# Designing a minibinder for trafficking protein particle complex subunit 6B

Target sequence: MADETLFELLHMEMVSHVFDHVEEDEEDHGKHTRVLEGMGFRVGQGLIERLTKDSPSFKDDLEVMKFVCKDLWTILFNKQIDNLRTNHQGTYVLQDNRFMLLTQLSSSKQYLEEAPKFLPYTCGLVKGALSNLGINCTVSAEVAVMPACKFQVVISRT

Starting binder: MSSESELEELKKIARELMEKFFKKIDAARKSGSDDVDAILRKFDNALVELIMAGLKLKQAQQSSSSRSSSSAFEITDDDDGSGLKVIEDD

Predicted starting complex, target first:
């Protein structure tokens, strides 16, 4: 049996609880996703505040994204993002070719249909971390081939 | 106590803490309590503390292993294993 990380354990417990105990109304099919994103957002803010408490400010948005891709990802997932892609219009794509939270699904014969349950919390984490660093954004996730995942970050201007 | 044993104990504490918070959250939701948000904030803070504790354990293990002295490995590049590829599209 592979050793799970602490974060993987915490994440699995949260997903299980939300989907088993938070009811969705017929008019609100996205409640589970929003609850998980909200939980991740707040924890992301707290984590990044602790990790950057005495650090110098970042030079630009790209350096913030690099910190998320390298430092935050390593703390949570024991690896870095594989590819950080960007354009001149405030869009960033963080590609993880073997995303830890999806790897367990592949091993347990659960497939692409279950993957959407395991992405919202991480999307929230990224959004909350960036918000704490002064970047307002939207974060979405996409899985084309398990267990690879792409997280798209679109920065909002004020 | 070994680093692996400390991590397993931290995981046990984490499971018990999460179960306790989930019961408290569920009870507040069923009663229609205004307290749900406050309980969630405490839960989120506890999660941050758990993740930081895990990081601290990992760092303590690494310090113990890497006390092999900086002079013995000064030729090792710090930057050789990152692997992050940055692609800027115009």
């Amino acid at each position: 049996m592979a050793d799970e990380t602490l974060f993987e354990l915490l994440h699995m417990e949260m997903v299980s609880h939300v989907f088993d105990h938070v009811e969705e109304d017929e008019e609100d099919h996205g409640k589970h996703t929003r609850v998980l994103e909200g939980m991740g957002f707040r924890v992301g803010q707290g984590l990044i505040e602790r990790l950057t408490k005495d650090s110098p400010s970042f030079k630009d948005d790209l350096e913030v994204m690099k910190f998320v891709c390298k430092d935050l990802w390593t703390i949570l997932f024991n690896k870095q993002i594989d590819n950080l892609r960007t354009n001149h219009q405030g869009t960033y794509v963080l590609q993880d070719n073997r995303f830890m939270l999806l790897t367990q699904l592949s091993s347990s014969k659960q497939y692409l249909e279950e993957a959407p349950k395991f992405l919202p919390y991480t999307c929230g984490l990224v959004k909350g971390a960036l918000s704490n660093l002064g970047i307002n954004c939207t974060v979405s996730a996409e899985v084309a081939v398990m267990p690879a995942c792409k997280f798209q970050v679109v920065i909002s201007r004020t | 106590m070994s680093s692996e044993s400390e991590l397993e104990e931290l995981k046990k504490i984490a499971r018990e803490l999460m179960e306790k918070f989930f019961k408290k959250i569920d009870a507040a939701r069923k009663s229609g309590s205004d307290d749900v948000d406050a309980i969630l904030r405490k839960f989120d803070n506890a999660l941050v503390e758990l993740i930081m504790a895990g990081l601290k354990l990992k760092q303590a293990q690494q310090s113990s292993s890497s006390r092999s002295s900086s002079s013995a490995f000064e030729i090792t590049d710090d930057d050789d294993g990152s692997g992050l590829k940055v692609i800027e599209d115009d």

All structures and binding outcomes here come from computational prediction, and none has been measured in an experiment.

## The helical core

The first candidate changes the binder at three positions: M18→H, L47→Y and D89→Y. M18 lies on the target's L10, E13 and M14, binder L47 touches target L10, M14 and V43, and D89 forms a salt bridge with target R85. Predicted affinity is much lower, so the starting design remains the reference. H18 adds a hydrogen bond to target E13, but Y89 loses the salt bridge and the binder shifts. Crowding by Y47 may contribute, though the effects cannot be separated.

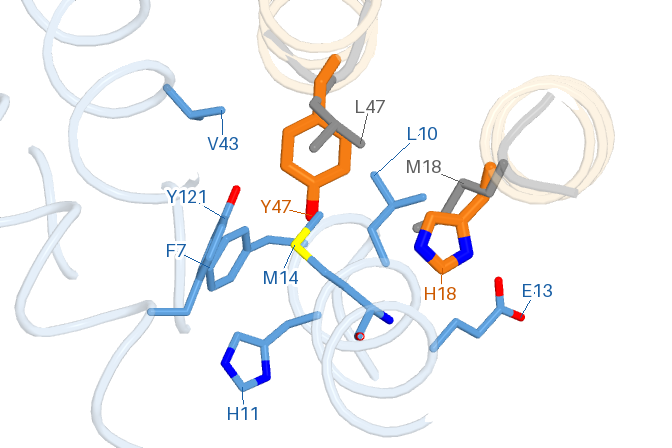
L47→Y and M18→H near target L10, E13, M14 and V43, with old side chains in gray, new ones in orange and target residues in blue. The close-ups each come from a single predicted structure, whose polar contacts are dashed; the discussion ignores those that don't recur across predictions.

Next comes L47→I alone, in the binder's second helix, against that same hydrophobic patch. This candidate is expected to be a stronger binder and becomes the reference. I47 keeps target L10 and V43 but leaves M14, while binder I51 gains target L76. Branching nearer the backbone probably lets the helix sit more snugly.

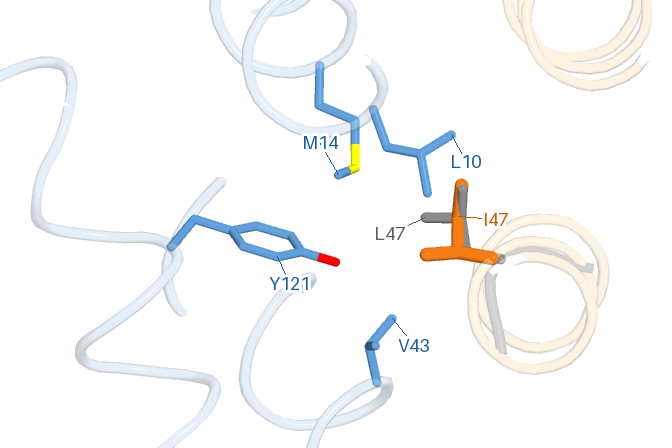
L47→I beside target L10, M14, V43 and Y121.

The third candidate combines A14→L, F22→T and F43→V. Binder A14 only grazes the target, F22 covers target E13, M14 and H17, and F43 also meets M14. A much weaker binder is expected. L14 reaches target L6, L9 and L10, and T22 hydrogen-bonds to target H17, but neither T22 nor V43 holds M14. Uncovering that methionine plausibly outweighs the gains.

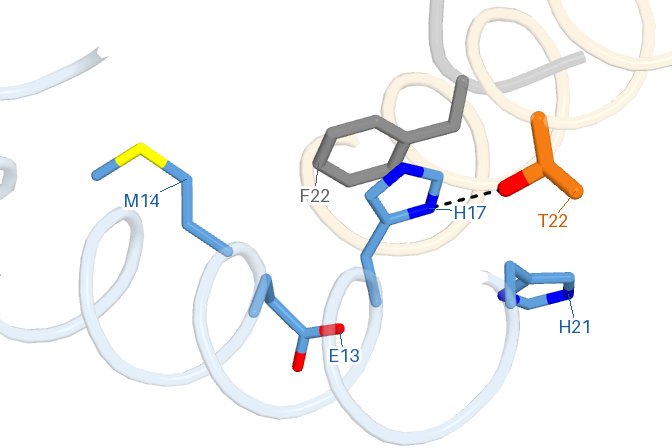
F22→T near target E13, M14, H17 and H21.

## Around the core

D44→E lengthens a binder side chain that touches target V43 and pairs with target R42. Predicted affinity is lower. E44 keeps both partners, but binder I51 loses target L76, so the extra methylene may nudge the helix out of its best position.

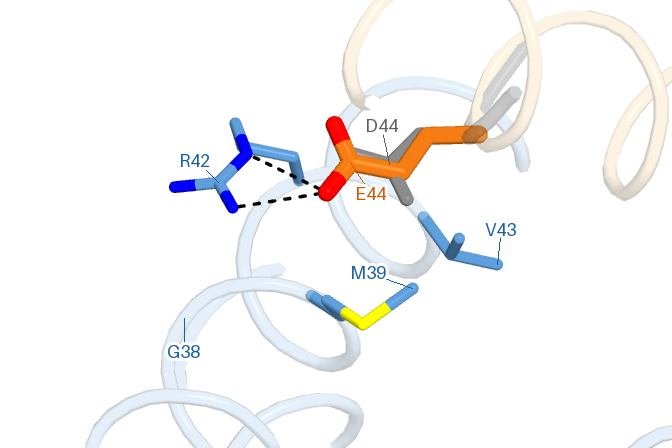
D44→E beside target M39, R42 and V43.

K24→R changes a residue of the binder's first helix that has no lasting contact with the target. Predicted affinity is about the same, and the reference keeps K24. The arginine finds no partner either.

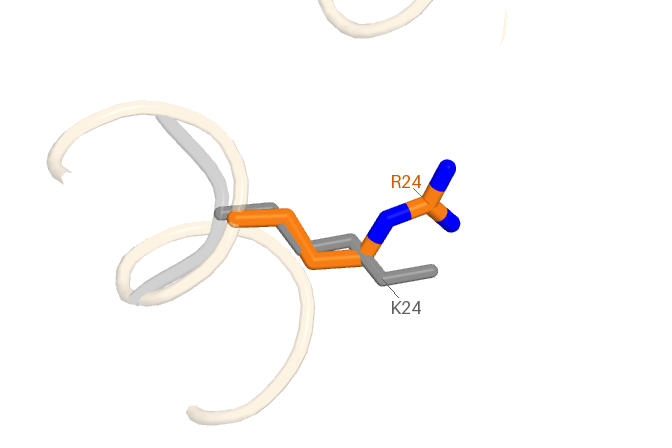
K24→R, with no target residue near enough to show.

Another candidate carries L40→V, G54→D and E88→I. Binder L40 and G54 only brush target R42 and L6 respectively, while E88 hydrogen-bonds to target H88. It is expected to be a stronger binder, and all three changes enter the reference. V40 remains peripheral, D54 rests on target L6, I88 lies against H88 without the hydrogen bond, and binder D80 gains a salt bridge to target K70. Replacing glycine may steady the helix, and isoleucine suits a strand, but no change can be credited individually.

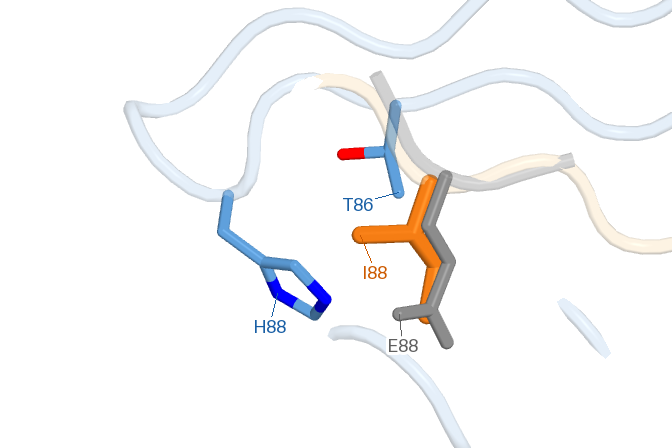
E88→I beside target T86 and H88.

## The second helix and the loop

F43→K, I51→L and L84→V come together. Binder F43 touches target M14, I51 meets target F7, L47 and L76, and binder L84 lies on target C69, K70 and I81. Predicted affinity is essentially unchanged, and the reference stays. K43 brings like charge near target R42, L51 trades target L76 for L6 and L10, and V84 touches target C69 and Q80. Gains and losses may cancel.

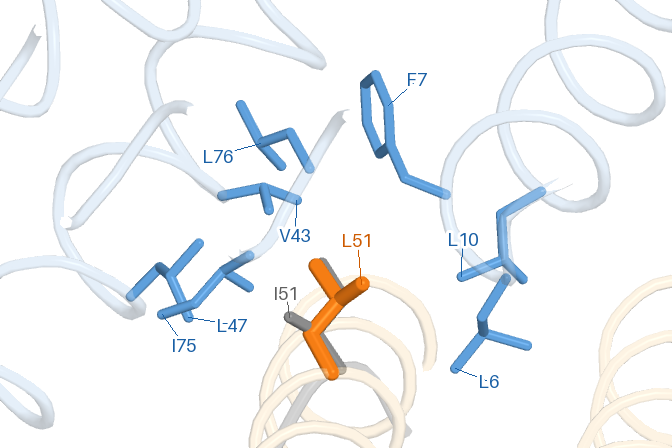
I51→L among target L6, F7, L10, L47 and L76.

F73→L alters a binder loop residue with no steady hold on the target. The candidate is expected to bind about as well as the reference and is not kept. L73 finds no partner, and the bridge from binder D80 to target K70 disappears at no apparent cost.

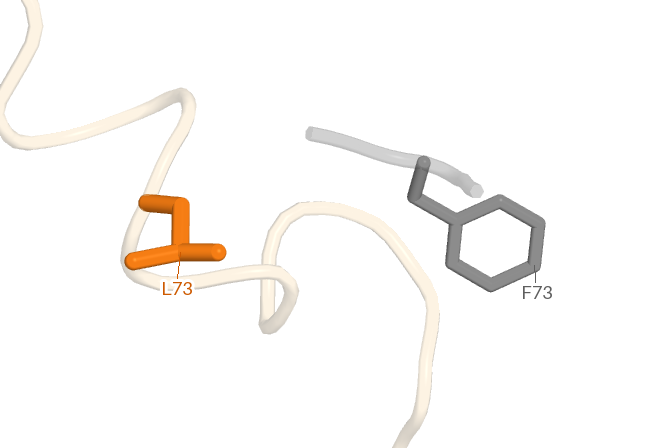
F73→L, with the old binder overlaid on the new pose and no target residue nearby.

## Charged and hydrophobic contacts across the interface

The ninth candidate has R15→E, M18→F and D80→E. Binder R15 pairs with target E4 and touches L9, M18 lies on target L10 and E13, and D80 pairs with target K70. Predicted affinity falls. E15 now sits near the like-charged target E13, and E80 has no partner. F18 reaches target M14, but binder F22 loses it. Repulsion and competition between the aromatic rings are both plausible causes.

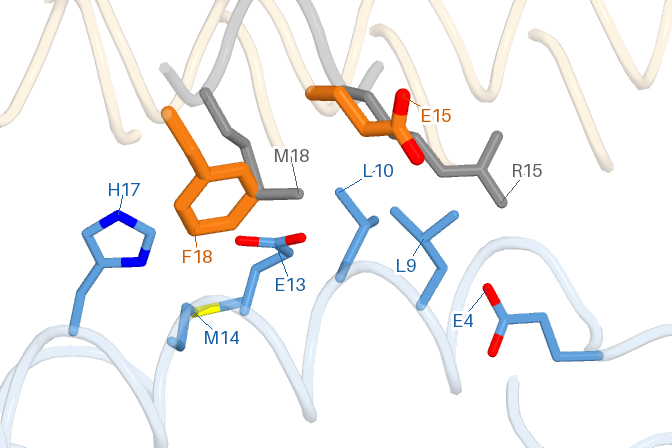
M18→F and R15→E near target E4, L9, L10, E13 and M14.

E49→D, L50→W and D89→T follow. Binder E49 pairs with target R50, L50 touches target L10, and D89 pairs with target R85 while its backbone bonds to T86. This is expected to be a far weaker binder. D49 keeps its salt bridge, whereas T89 keeps the backbone bond but loses R85. W50 spreads onto target L6, and binder K11 and R15 release target E4. The indole's bulk and the missing charge are the likelier causes.

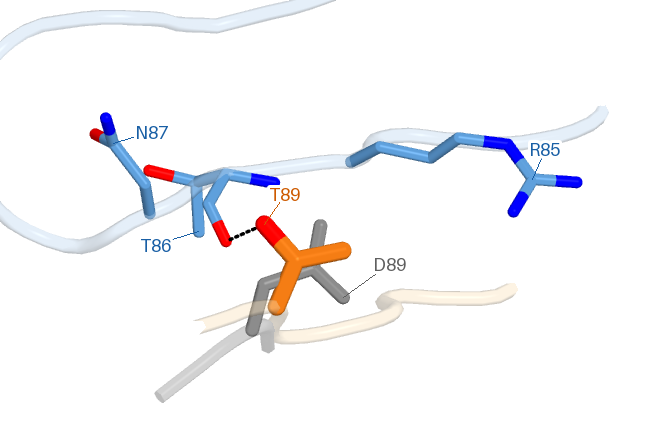
D89→T beside target R85, T86 and N87.

The next changes are F22→M, I47→T and L55→W. Binder F22 covers target E13, M14 and H17, I47 meets target L10 and V43, and L55 touches target I75. The result is a lower predicted affinity. W55 adds target T74, but M22 loses E13, T47 loses L10, and the first helix's bonds to target E4 break. A smaller, polar residue at 47 probably fills the hydrophobic patch poorly, although it is not tested alone.

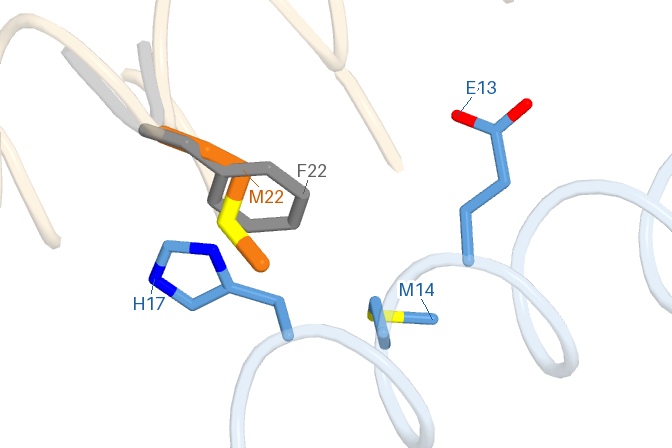
F22→M beside target E13, M14 and H17.

I47→F changes only the binder residue facing target L10 and V43. Predicted affinity drops sharply. F47 keeps both and adds target F7, M14 and Y121, yet binder R15 loses its salt bridge to target E4. The ring probably needs more room than the site offers, which shows that touching more residues need not mean fitting better.

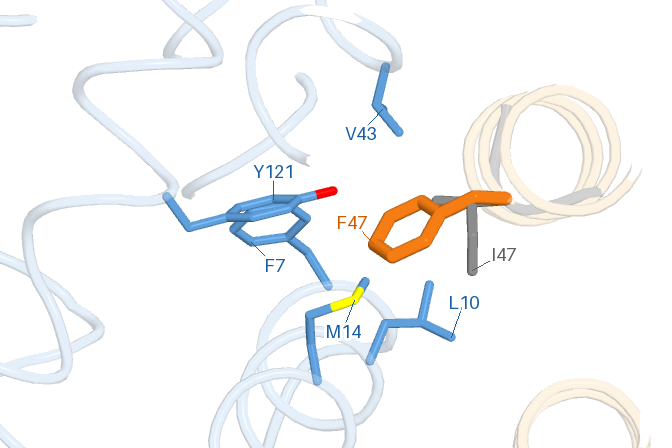
I47→F among target F7, L10, M14, V43 and Y121.

Another candidate joins I47→M, L50→P and D89→W. Binder I47 and L50 both touch target L10, and D89 holds target R85 and T86. It is expected to be a much weaker binder. The binder shifts: M47 adds target M14, P50 moves to target L6, and W89 leaves its strand partners for target C69, K70, Q80, I81 and L84. Proline may distort the helix, and the broken strand pairing could compound that.

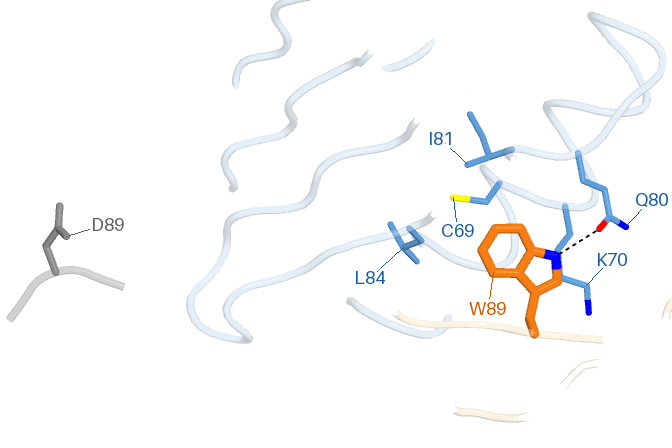
D89→W near target C69, K70, Q80, I81 and L84, with the old binder overlaid on the new pose.

E49→D is now tested by itself, shortening the binder's partner for target R50. Predicted affinity holds about level, and the reference keeps E49. D49 preserves the salt bridge, so either acid seems to serve. This points to L50→W or D89→T as the source of the earlier loss.

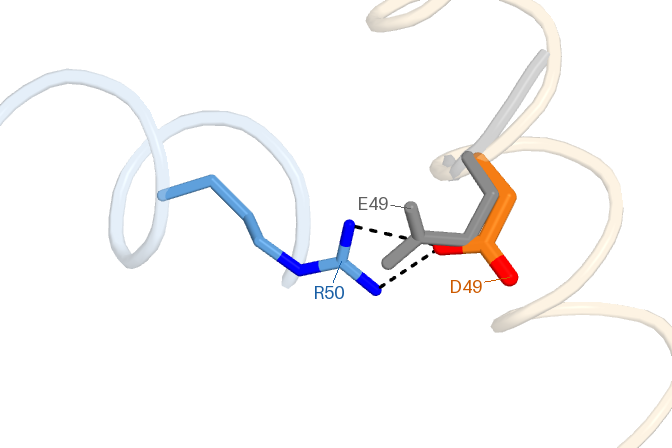
E49→D beside target R50.

E8→K, L10→E and I51→V form the next candidate. Binder E8 skims target A2, binder L10 rests on target L6, and I51 touches target F7, L47 and L76. Predicted affinity is far lower. V51 keeps its partners, but K8 has none, E10 makes only glancing contact, and binder K11 and R15 lose target E4. Putting an acid beside the target's leucines and E4 may unsettle this end of the helix.

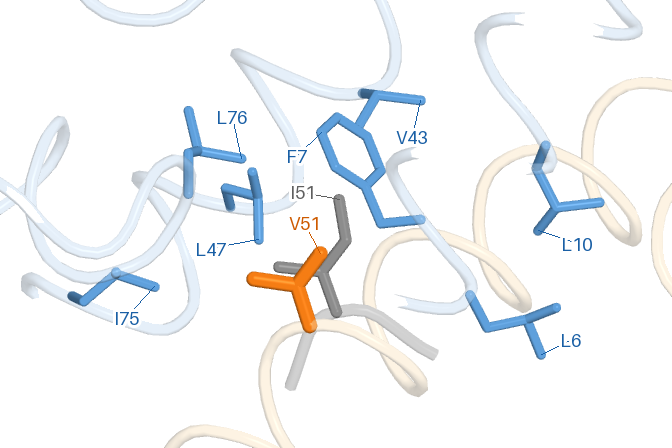
I51→V among target F7, L47 and L76.

D80→A removes the binder loop's charge opposite target K70. The candidate is expected to be neither a stronger nor a weaker binder and is not kept. A80 makes no lasting contact, so the salt bridge appears dispensable and is unlikely to explain the gain it first accompanied.

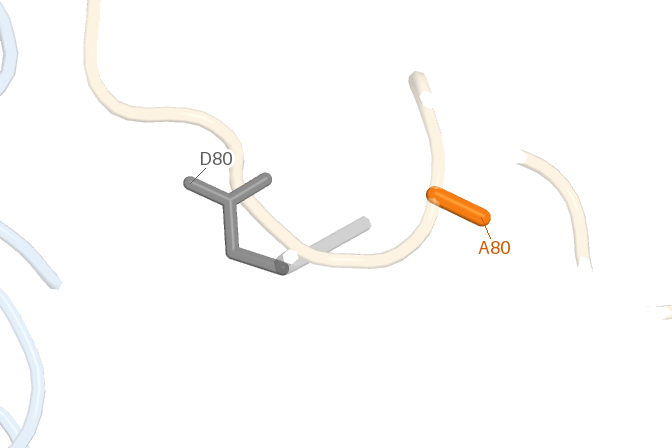
D80→A, with the old binder overlaid on the new pose and no target residue nearby.

## What this target wants from a binder

The best design carries L40→V, L47→I, G54→D and E88→I. It has a confidently modelled interface and higher predicted affinity than the start.

Final binder: MSSESELEELKKIARELMEKFFKKIDAARKSGSDDVDAIVRKFDNAIVELIMADLKLKQAQQSSSSRSSSSAFEITDDDDGSGLKVIIDD

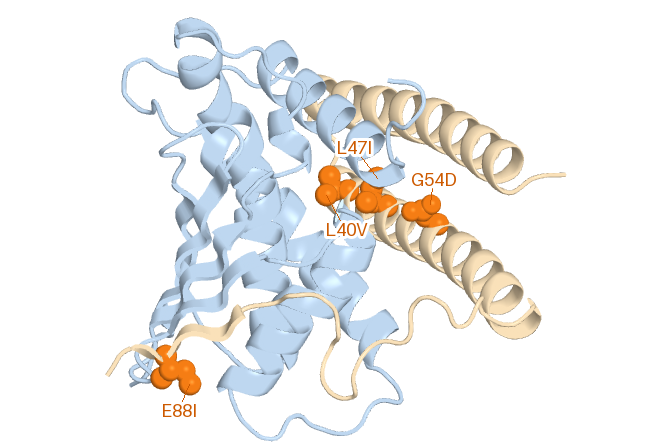
The final complex, with the target in pale blue, the binder in pale orange and the changed side chains as orange spheres.

The predictions favor a closely fitted hydrophobic core. The clearest evidence is at binder position 47, where isoleucine suits target L10 and V43 better than leucine and far better than phenylalanine. Around it, the best design keeps hydrophobic side chains at binder L10, M18, F22, V48, L50, I51, M52 and L55, covering the target's helices.

At the edges, they favor complementary charges: binder R15 for target E4, the short D44 for target R42, and either acid at 49 for target R50. The binder's strand, from K85 to D89, pairs with the target's backbone, and D89 adds a bridge to target R85. Every candidate replacing D89 has much lower predicted affinity, though always with other changes present.

Binder positions 24, 73 and 80 tolerate the single changes tried. The predictions argue against an aromatic ring at 47 or a longer acid at 44. Less certainly, because these came in combinations, they disfavor acids at 10 or 15, replacing F22, and tryptophan or proline at 50.